The starting design is a 117-residue nanobody that sits against the phosphatidylglycerol/phosphatidylinositol transfer protein of Kluyveromyces lactis, using both its CDR loops and its framework.

Target sequence: NKPIPGDSPLLQCDVDQSQSLDVTQVNLVPNPPQRGENLTIAAAGVLQTTIEEGAYIDIEVRLGYIKLISQTYDLCEQLEENDIDGLKCPIEEGVYELNKIVEIPSEVPPGKYSVIARAYNVDDEQITCLTGEVIFPAY

Starting nanobody: QLQLVESGGGLVQAGGSMRLSCAASGSNPNDFIGWHRQAPGKQRELVAAIKGGDTLYDDSVKGRFTISRDNTKNTVYLQMNSLKVEDTAVYYCARPYFRGFGIGFYWGQGTQVTVSS

Computed backbone of the complex, before any changes:
Amino acid sequence: NKPIPGDSPLLQCDVDQSQSLDVTQVNLVPNPPQRGENLTIAAAGVLQTTIEEGAYIDIEVRLGYIKLISQTYDLCEQLEENDIDGLKCPIEEGVYELNKIVEIPSEVPPGKYSVIARAYNVDDEQITCLTGEVIFPAY
Amino acid sequence: QLQLVESGGGLVQAGGSMRLSCAASGSNPNDFIGWHRQAPGKQRELVAAIKGGDTLYDDSVKGRFTISRDNTKNTVYLQMNSLKVEDTAVYYCARPYFRGFGIGFYWGQGTQVTVSS
Repeated sequence: NKPIPGDSPLLQCDVDQSQSLDVTQVNLVPNPPQRGENLTIAAAGVLQTTIEEGAYIDIEVRLGYIKLISQTYDLCEQLEENDIDGLKCPIEEGVYELNKIVEIPSEVPPGKYSVIARAYNVDDEQITCLTGEVIFPAY
Repeated sequence: QLQLVESGGGLVQAGGSMRLSCAASGSNPNDFIGWHRQAPGKQRELVAAIKGGDTLYDDSVKGRFTISRDNTKNTVYLQMNSLKVEDTAVYYCARPYFRGFGIGFYWGQGTQVTVSS
């Protein structure tokens, strides 16, 4: 795995494979994320291949050894539903910057959370692989 | 439709035991179901959780509380032993859900547990 530049726990995974999105910076505010607070995610990247309708993302989230999510989502639907800076497929090659604010509920259990996300274009070519860990301390 | 209904709370002496029940109709056996508690003036906190056969406990209750599930009854139990006054709280059964970048909880109505000295 390879650290992504910026103030975040994110790493690029699957680094031995070709990836059409080069994520050049991710900043989290606050870092680490805080229970009961808004989290701002600011990211930048260079996309080298158009992302088409039919692109998908495989997400696994774990709390310790417990797998909370293991699911495939339609990437383009997720971008639209979450209003990621107005991004809509097809997303053409280019330089992108985006910001997203999410709310972290105060009820998030303590423990070590890990995420791995693998995005693929409609032709199954990998767009990106991202992984990271966040620890929420005891209440 | 998911419904969570807690029962089994009441008054108990310190050192005593009590079992809470969460009727989780509409849940699957592999759903993550947690018991949370909220003491007066404090934030709601996870006490124990179960997903399939895996369990998770807050350090404050390890060795005293046991979470279990009866899949034939769609019911999750919290067996509480060696109760302390600081265990006094409203206990809630909850299921997290994930959408996009967010997390939420489906909550029951809660059941009061009062531990007297």

Residues are numbered sequentially along each chain, not by an antibody scheme. The binder's Phe32, Lys51, Leu56 and Phe98 gather along a mostly hydrophobic target strand, Ile66 to Ile69, while its Phe101 rests on target Ile84, Lys100 and Val102. From the framework, Arg44 and Trp107 meet target Glu107, Leu46 meets target Pro109, and Glu45 meets target Tyr139.

Each round mutates the template, meaning the best design so far. Every structure and outcome here is computed, with nothing measured in a lab.

Problem: Is the F101P variant a stronger or weaker binder than the starting design?

Solution: Stronger, by prediction, and it becomes the template. In CDR3, proline keeps the phenylalanine's contacts with target Lys100 and Val102 and trades Ile84 for Ile41. Binder Phe98 also gains target Gln78, so the smaller, stiffer residue may help by shaping the loop.

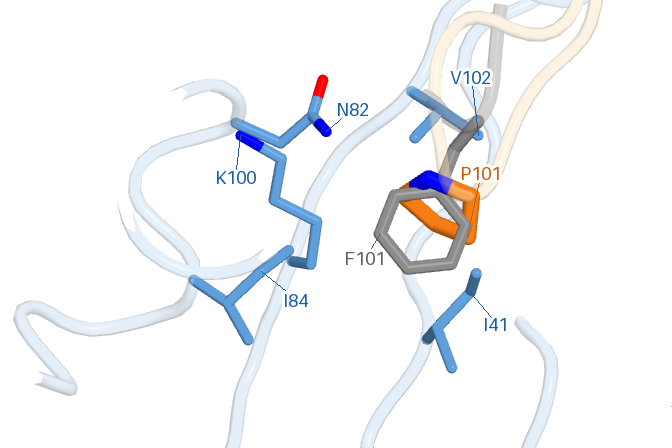
F101P, with the old side chain gray, the new one orange, and target Ile41, Asn82, Ile84, Lys100 and Val102 blue. Here and below, any dashes link polar atoms that lie close in one sampled model; the text follows the consensus of the predictions, so the two can differ.

Problem: Which label fits F98V: beneficial, detrimental or neutral?

Solution: Detrimental, by a large predicted margin. This CDR3 phenylalanine lies against target Ile59, Ile69, Tyr73 and Gln78, and with valine the binder cannot be placed reliably. Valine is also hydrophobic, but probably too short to span that patch.

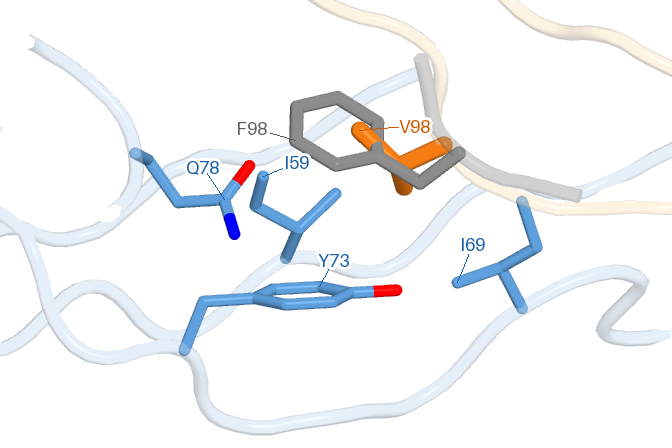
F98V beside target Ile59, Ile69, Tyr73 and Gln78.

Problem: Is P29S likely to strengthen binding?

Solution: No, it is predicted to be neutral. Neither proline nor serine at this CDR1 position keeps steady contact with the target, which may be why the swap matters little.

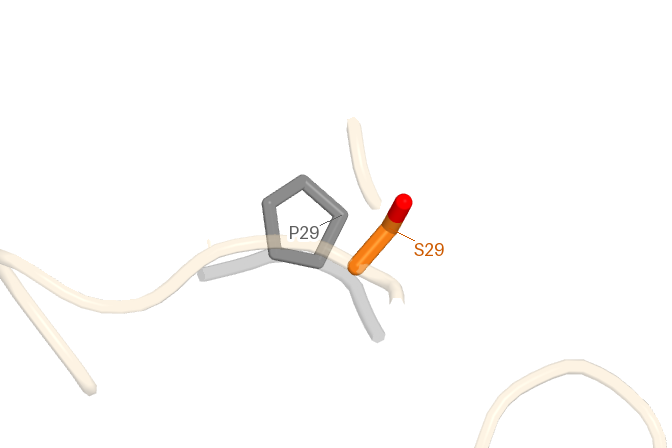
P29S, with no target residue close enough to draw.

Problem: Does R99T reduce how well the binder holds onto the target?

Solution: Yes, the modelled hold is greatly reduced. Arg99 in CDR3 only grazes target Asn82, Glu103 and Pro105, yet threonine leaves no trustworthy binding pose. Such light contacts don't explain so large a loss.

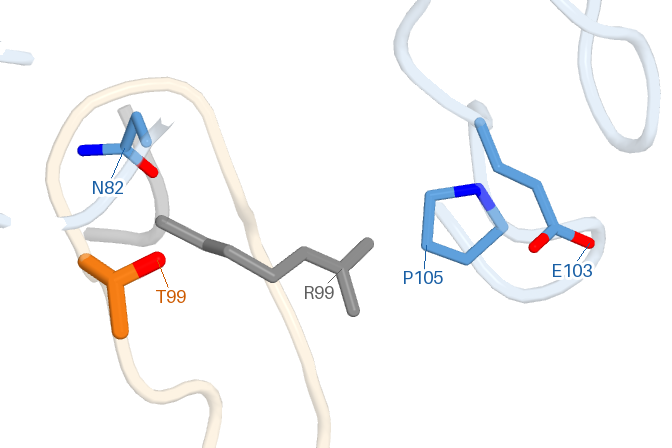
R99T near target Asn82, Glu103 and Pro105.

Problem: Will the target be bound less tightly after D54Y?

Solution: Yes, less tightly in the prediction. Asp54 in CDR2 rests against target Tyr65 and Ile66, whereas tyrosine merely brushes Tyr65, and binder Ile103 loses target Ile69. The larger ring seems to fit this edge of the site less well.

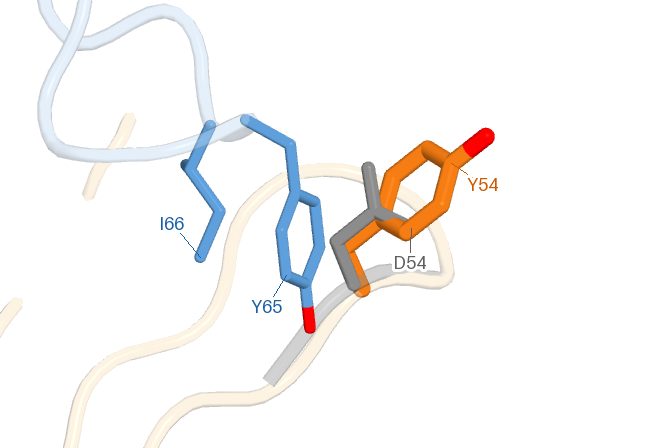
D54Y beside target Tyr65 and Ile66.

Problem: Is the R99L variant a stronger or weaker binder than the template?

Solution: Far weaker, as computed. Arginine's faint contacts with target Asn82, Glu103 and Pro105 again give way to an uncertain pose. A hydrophobic replacement does no better than a small polar one, and the cause remains unclear.

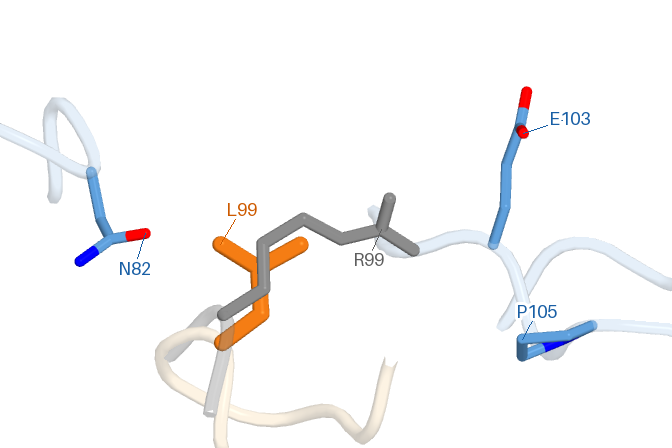
R99L near target Asn82, Glu103 and Pro105.

Problem: Would you call T55K/R99H beneficial, detrimental or neutral?

Solution: Neutral in the prediction, so neither mutation is kept. CDR2 position 55 retains its hydrogen bond to target Tyr65, which uses the backbone and so can survive a side-chain swap. Histidine at 99 just skims target Asn82. Binder Phe98 exchanges target Ile59, Tyr73 and Gln78 for Leu68, and binder Ile103 gains target Pro105.

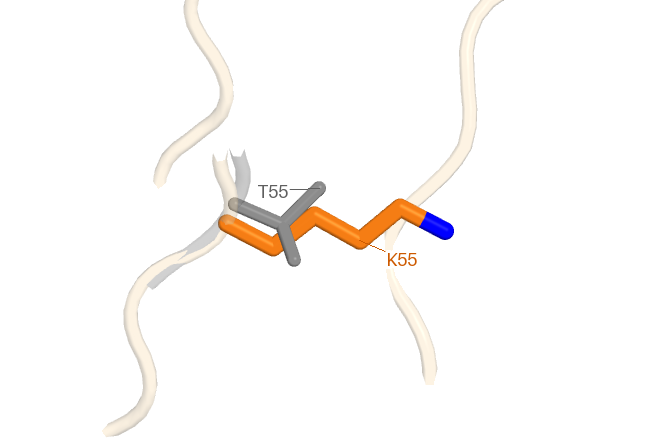
T55K, with no target residue close enough to draw.

Problem: Is P29I/P96M likely to strengthen binding?

Solution: Yes, the predicted gain is large, and both mutations join the template. In CDR3, methionine keeps proline's contact with target Leu68 and extends to Pro109. Around it, binder Phe32 moves from target Ile66 to Leu63, binder Lys51 gains target Leu68, and binder Phe98 trades target Ile59 and Tyr73 for Val61.

A flexible hydrophobic chain bridging the target's strand and loop is a plausible explanation, especially as position 29 still makes no lasting contact. But the mutations arrive together, so neither can claim the credit alone.

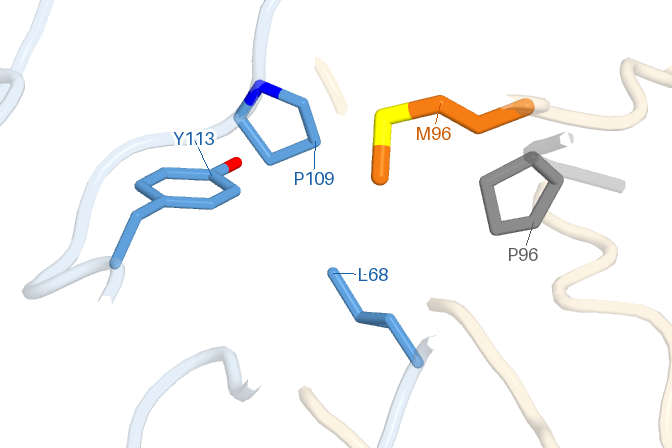
P96M beside target Leu68, Pro109 and Tyr113.

Problem: Does I33M/G102N loosen the binder's hold on the target?

Solution: No, the computed hold is about the same, and the template stays. CDR1 position 33 has no steady contact either way. In CDR3, asparagine adds a light touch on target Glu103 to glycine's on Val102. Among the shifts elsewhere, binder His36 gains a hydrogen bond to the backbone of target Glu107, while binder Phe105 loses target Val108.

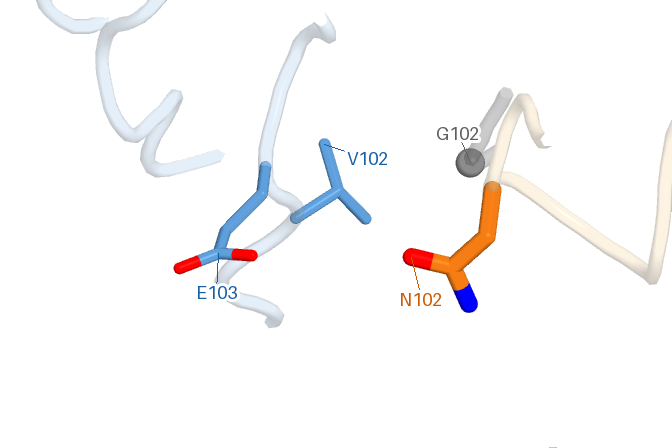
G102N near target Val102 and Glu103.

Problem: Will the target be bound less tightly after L56W/I103W?

Solution: Yes, far less tightly by prediction. In the template, CDR2 Leu56 grazes target Leu63 and Ile66, and CDR3 Ile103 nestles against target Pro105 and Val108. With both tryptophans, no dependable pose emerges. Crowding is a reasonable guess, though either mutation could be responsible.

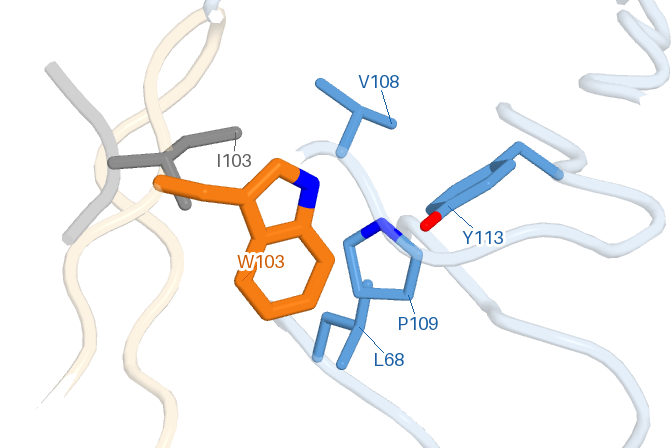
I103W, with the old binder laid onto the new pose, near target Leu68, Val108, Pro109 and Tyr113.

Problem: Does R99E make a stronger or weaker binder than the template?

Solution: Neither, it is predicted to be about on par. Glutamate brushes target Asn82 just as arginine does. Binder Asp54 and Thr55 pick up target Tyr65, and binder Pro101 loses target Ile41. This template apparently needs no positive charge at 99.

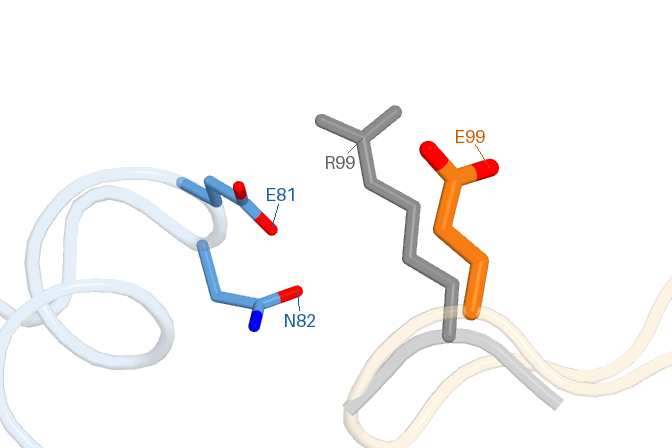
R99E near target Glu81 and Asn82.

Problem: Is D54H best labelled beneficial, detrimental or neutral?

Solution: Neutral, as modelled. Aspartate leans on target Ile66, and histidine on Tyr65 instead. Target Glu107 gains a salt bridge with binder Arg44 and a hydrogen bond from binder His36, but CDR3 loses contacts with target Ile41 and Val108. The new polar links bring no net advantage.

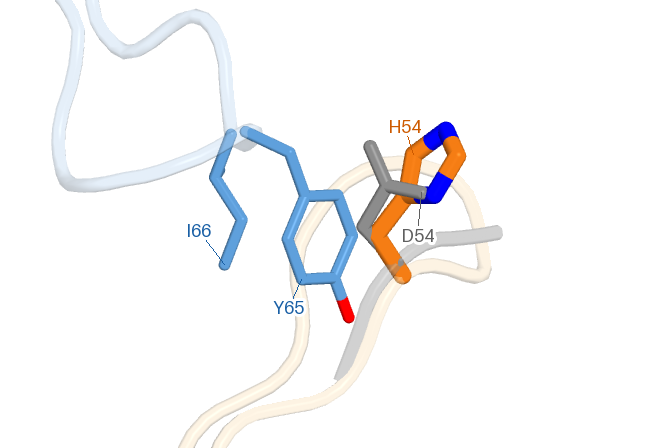
D54H beside target Tyr65 and Ile66.

Problem: Is R99D likely to strengthen binding?

Solution: No, the expected effect is neutral. Aspartate keeps only the same faint touch on target Asn82, and binder Asp54 and Thr55 again engage target Tyr65. Both acids are tolerated here, although they are tested on a later template than threonine and leucine, which limits the comparison.

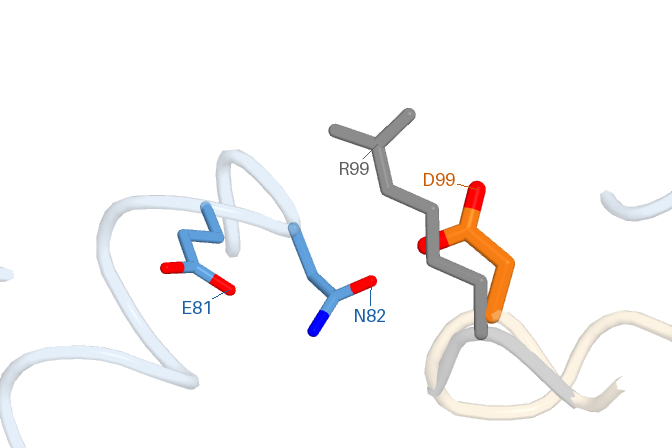
R99D near target Glu81 and Asn82.

Problem: Does K51W/M96L reduce the binder's grip?

Solution: Yes, the predicted grip is much reduced. Lys51 in CDR2 lies along target Ile66, Lys67 and Leu68 and hydrogen-bonds to the Lys67 backbone. Tryptophan shifts both that bond and its packing from target Lys67 to Leu63. Leucine at 96 keeps target Pro109 but loses Leu68, and framework Arg44 and Glu45 let go of target Glu107 and Tyr139. The lost bridge at 96 may matter, but the mutations' effects can't be separated.

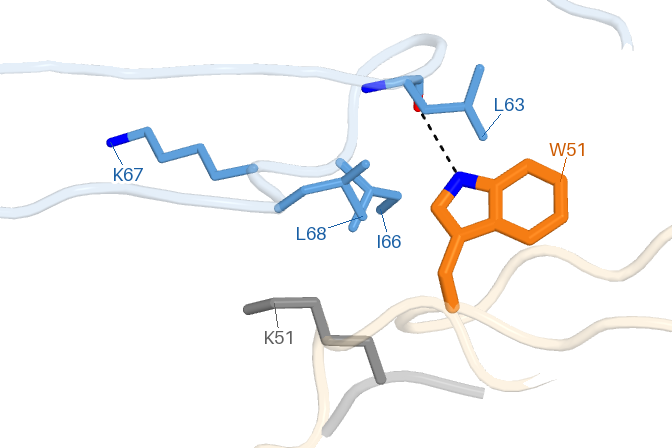
K51W beside target Leu63, Ile66, Lys67 and Leu68.

Problem: Will K51V leave the target less tightly bound?

Solution: No, about equally tightly in the prediction. Valine only skims target Ile66, Lys67 and Leu68, and its side chain cannot make lysine's hydrogen bond. Binder Met96 also loses target Leu68. New polar links from binder His36 and Arg44 to target Glu107 may compensate.

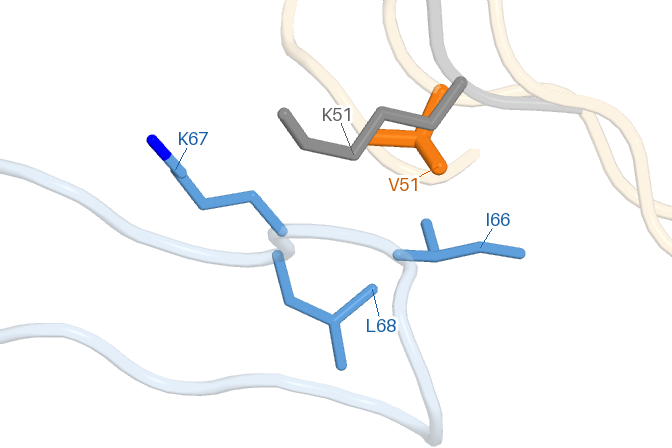
K51V beside target Ile66, Lys67 and Leu68.

Problem: Is the K51F variant stronger or weaker than the template?

Solution: Neither, its computed binding is about level. Phenylalanine gives up target Lys67 and settles on Leu63, Ile66 and Leu68, a surface that suits a nonpolar ring. Binder Asn30 takes over the hydrogen bond to the target's Lys67 backbone. Framework Arg44 and Glu45 lose their contacts here too, so that loss alone is unlikely to explain K51W/M96L.

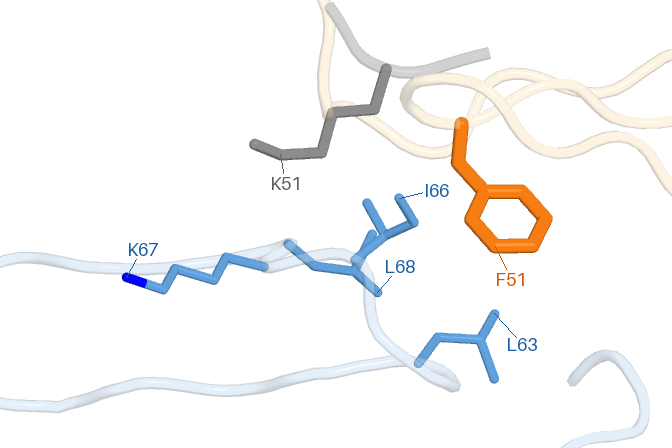
K51F beside target Leu63, Ile66, Lys67 and Leu68.

Problem: Which label suits G102N on its own: beneficial, detrimental or neutral?

Solution: Beneficial, though the predicted gain is slight, and it enters the template. Asparagine lightly touches target Val102 and Glu103, where glycine reaches only Val102. Binder Phe32 regains target Ile66, while CDR3 loses target Ile41 and Val108. The same mutation is neutral alongside I33M, so it deserves only modest weight.

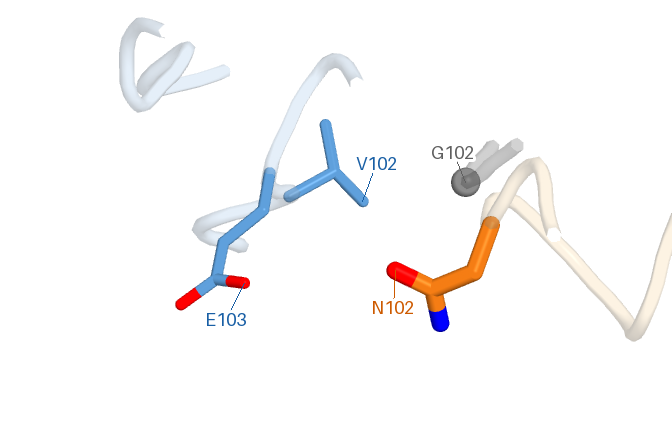
G102N near target Val102 and Glu103.

Problem: Is K51I likely to strengthen binding?

Solution: No, it is modelled as neutral. Isoleucine keeps only target Leu68 from lysine's contacts. Binder Phe32 moves from target Leu63 and Ile66 to Pro109, and binder Met96 loses target Leu68. As with valine, the hydrogen bond from position 51 appears dispensable.

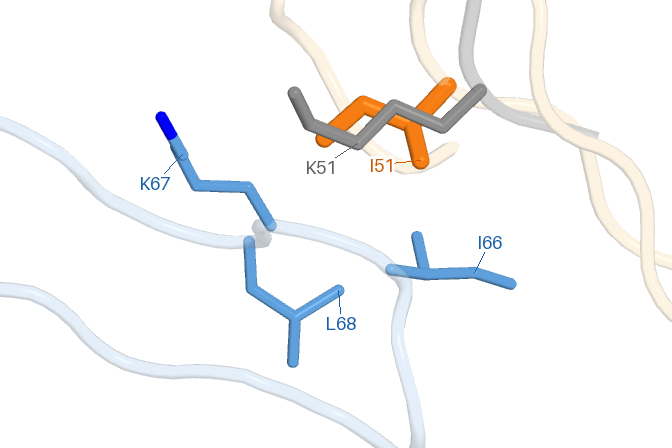
K51I beside target Ile66, Lys67 and Leu68.

Problem: Does K51Y reduce how well the binder holds on?

Solution: Yes, the predicted hold drops sharply. Tyrosine keeps target Ile66, Lys67 and the backbone hydrogen bond, but loses Leu68. Farther away, binder Leu46 loses its packing and backbone hydrogen bond with target Tyr139, and binder Phe98 leaves target Ile69. Since phenylalanine is tolerated on a nearly identical template, the added hydroxyl may be shifting how the whole binder sits.

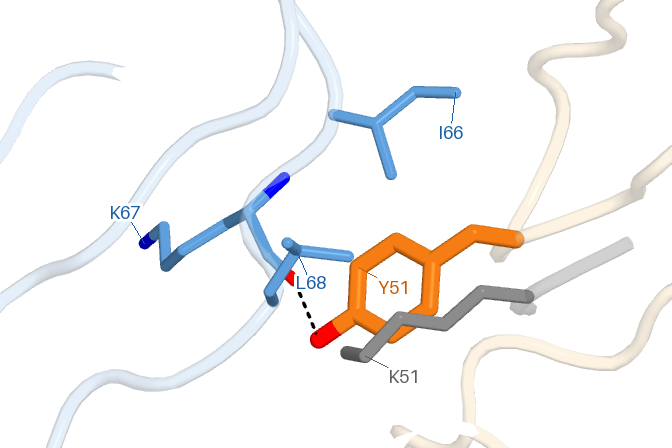
K51Y beside target Ile66, Lys67 and Leu68.

The best design overall carries P29I/P96M/F101P/G102N. It is predicted to bind far better than the start, with a confidently modelled interface.

Final nanobody: QLQLVESGGGLVQAGGSMRLSCAASGSNINDFIGWHRQAPGKQRELVAAIKGGDTLYDDSVKGRFTISRDNTKNTVYLQMNSLKVEDTAVYYCARMYFRGPNIGFYWGQGTQVTVSS

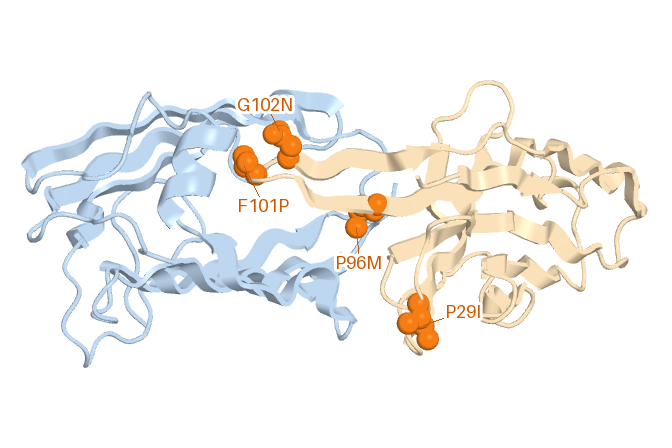
The final complex, with the target pale blue, the binder pale orange and the side chains that differ from the start as orange spheres.

For this target, the predictions favor hydrophobic cover over the stretch from Leu63 to Ile69 and the loop from Pro105 to Pro109. The binder supplies aromatic Phe32 and Phe98 for the first, Ile103 and Phe105 for the second, and a flexible Met96 between them. Proline is preferred to phenylalanine at binder position 101, and asparagine slightly to glycine at 102. The framework completes the interface, with Arg44 and Trp107 against target Glu107, and Glu45 and Leu46 against target Tyr139.

Binder position 51 accepts lysine, valine, isoleucine or phenylalanine, 54 accepts aspartate or histidine, and 99 accepts either charge. The predictions argue against shrinking Phe98 to valine, against tyrosine at 51 or 54, and against threonine or leucine at 99, at least on the early template. They also disfavor the tryptophan-bearing pairs L56W/I103W and K51W/M96L.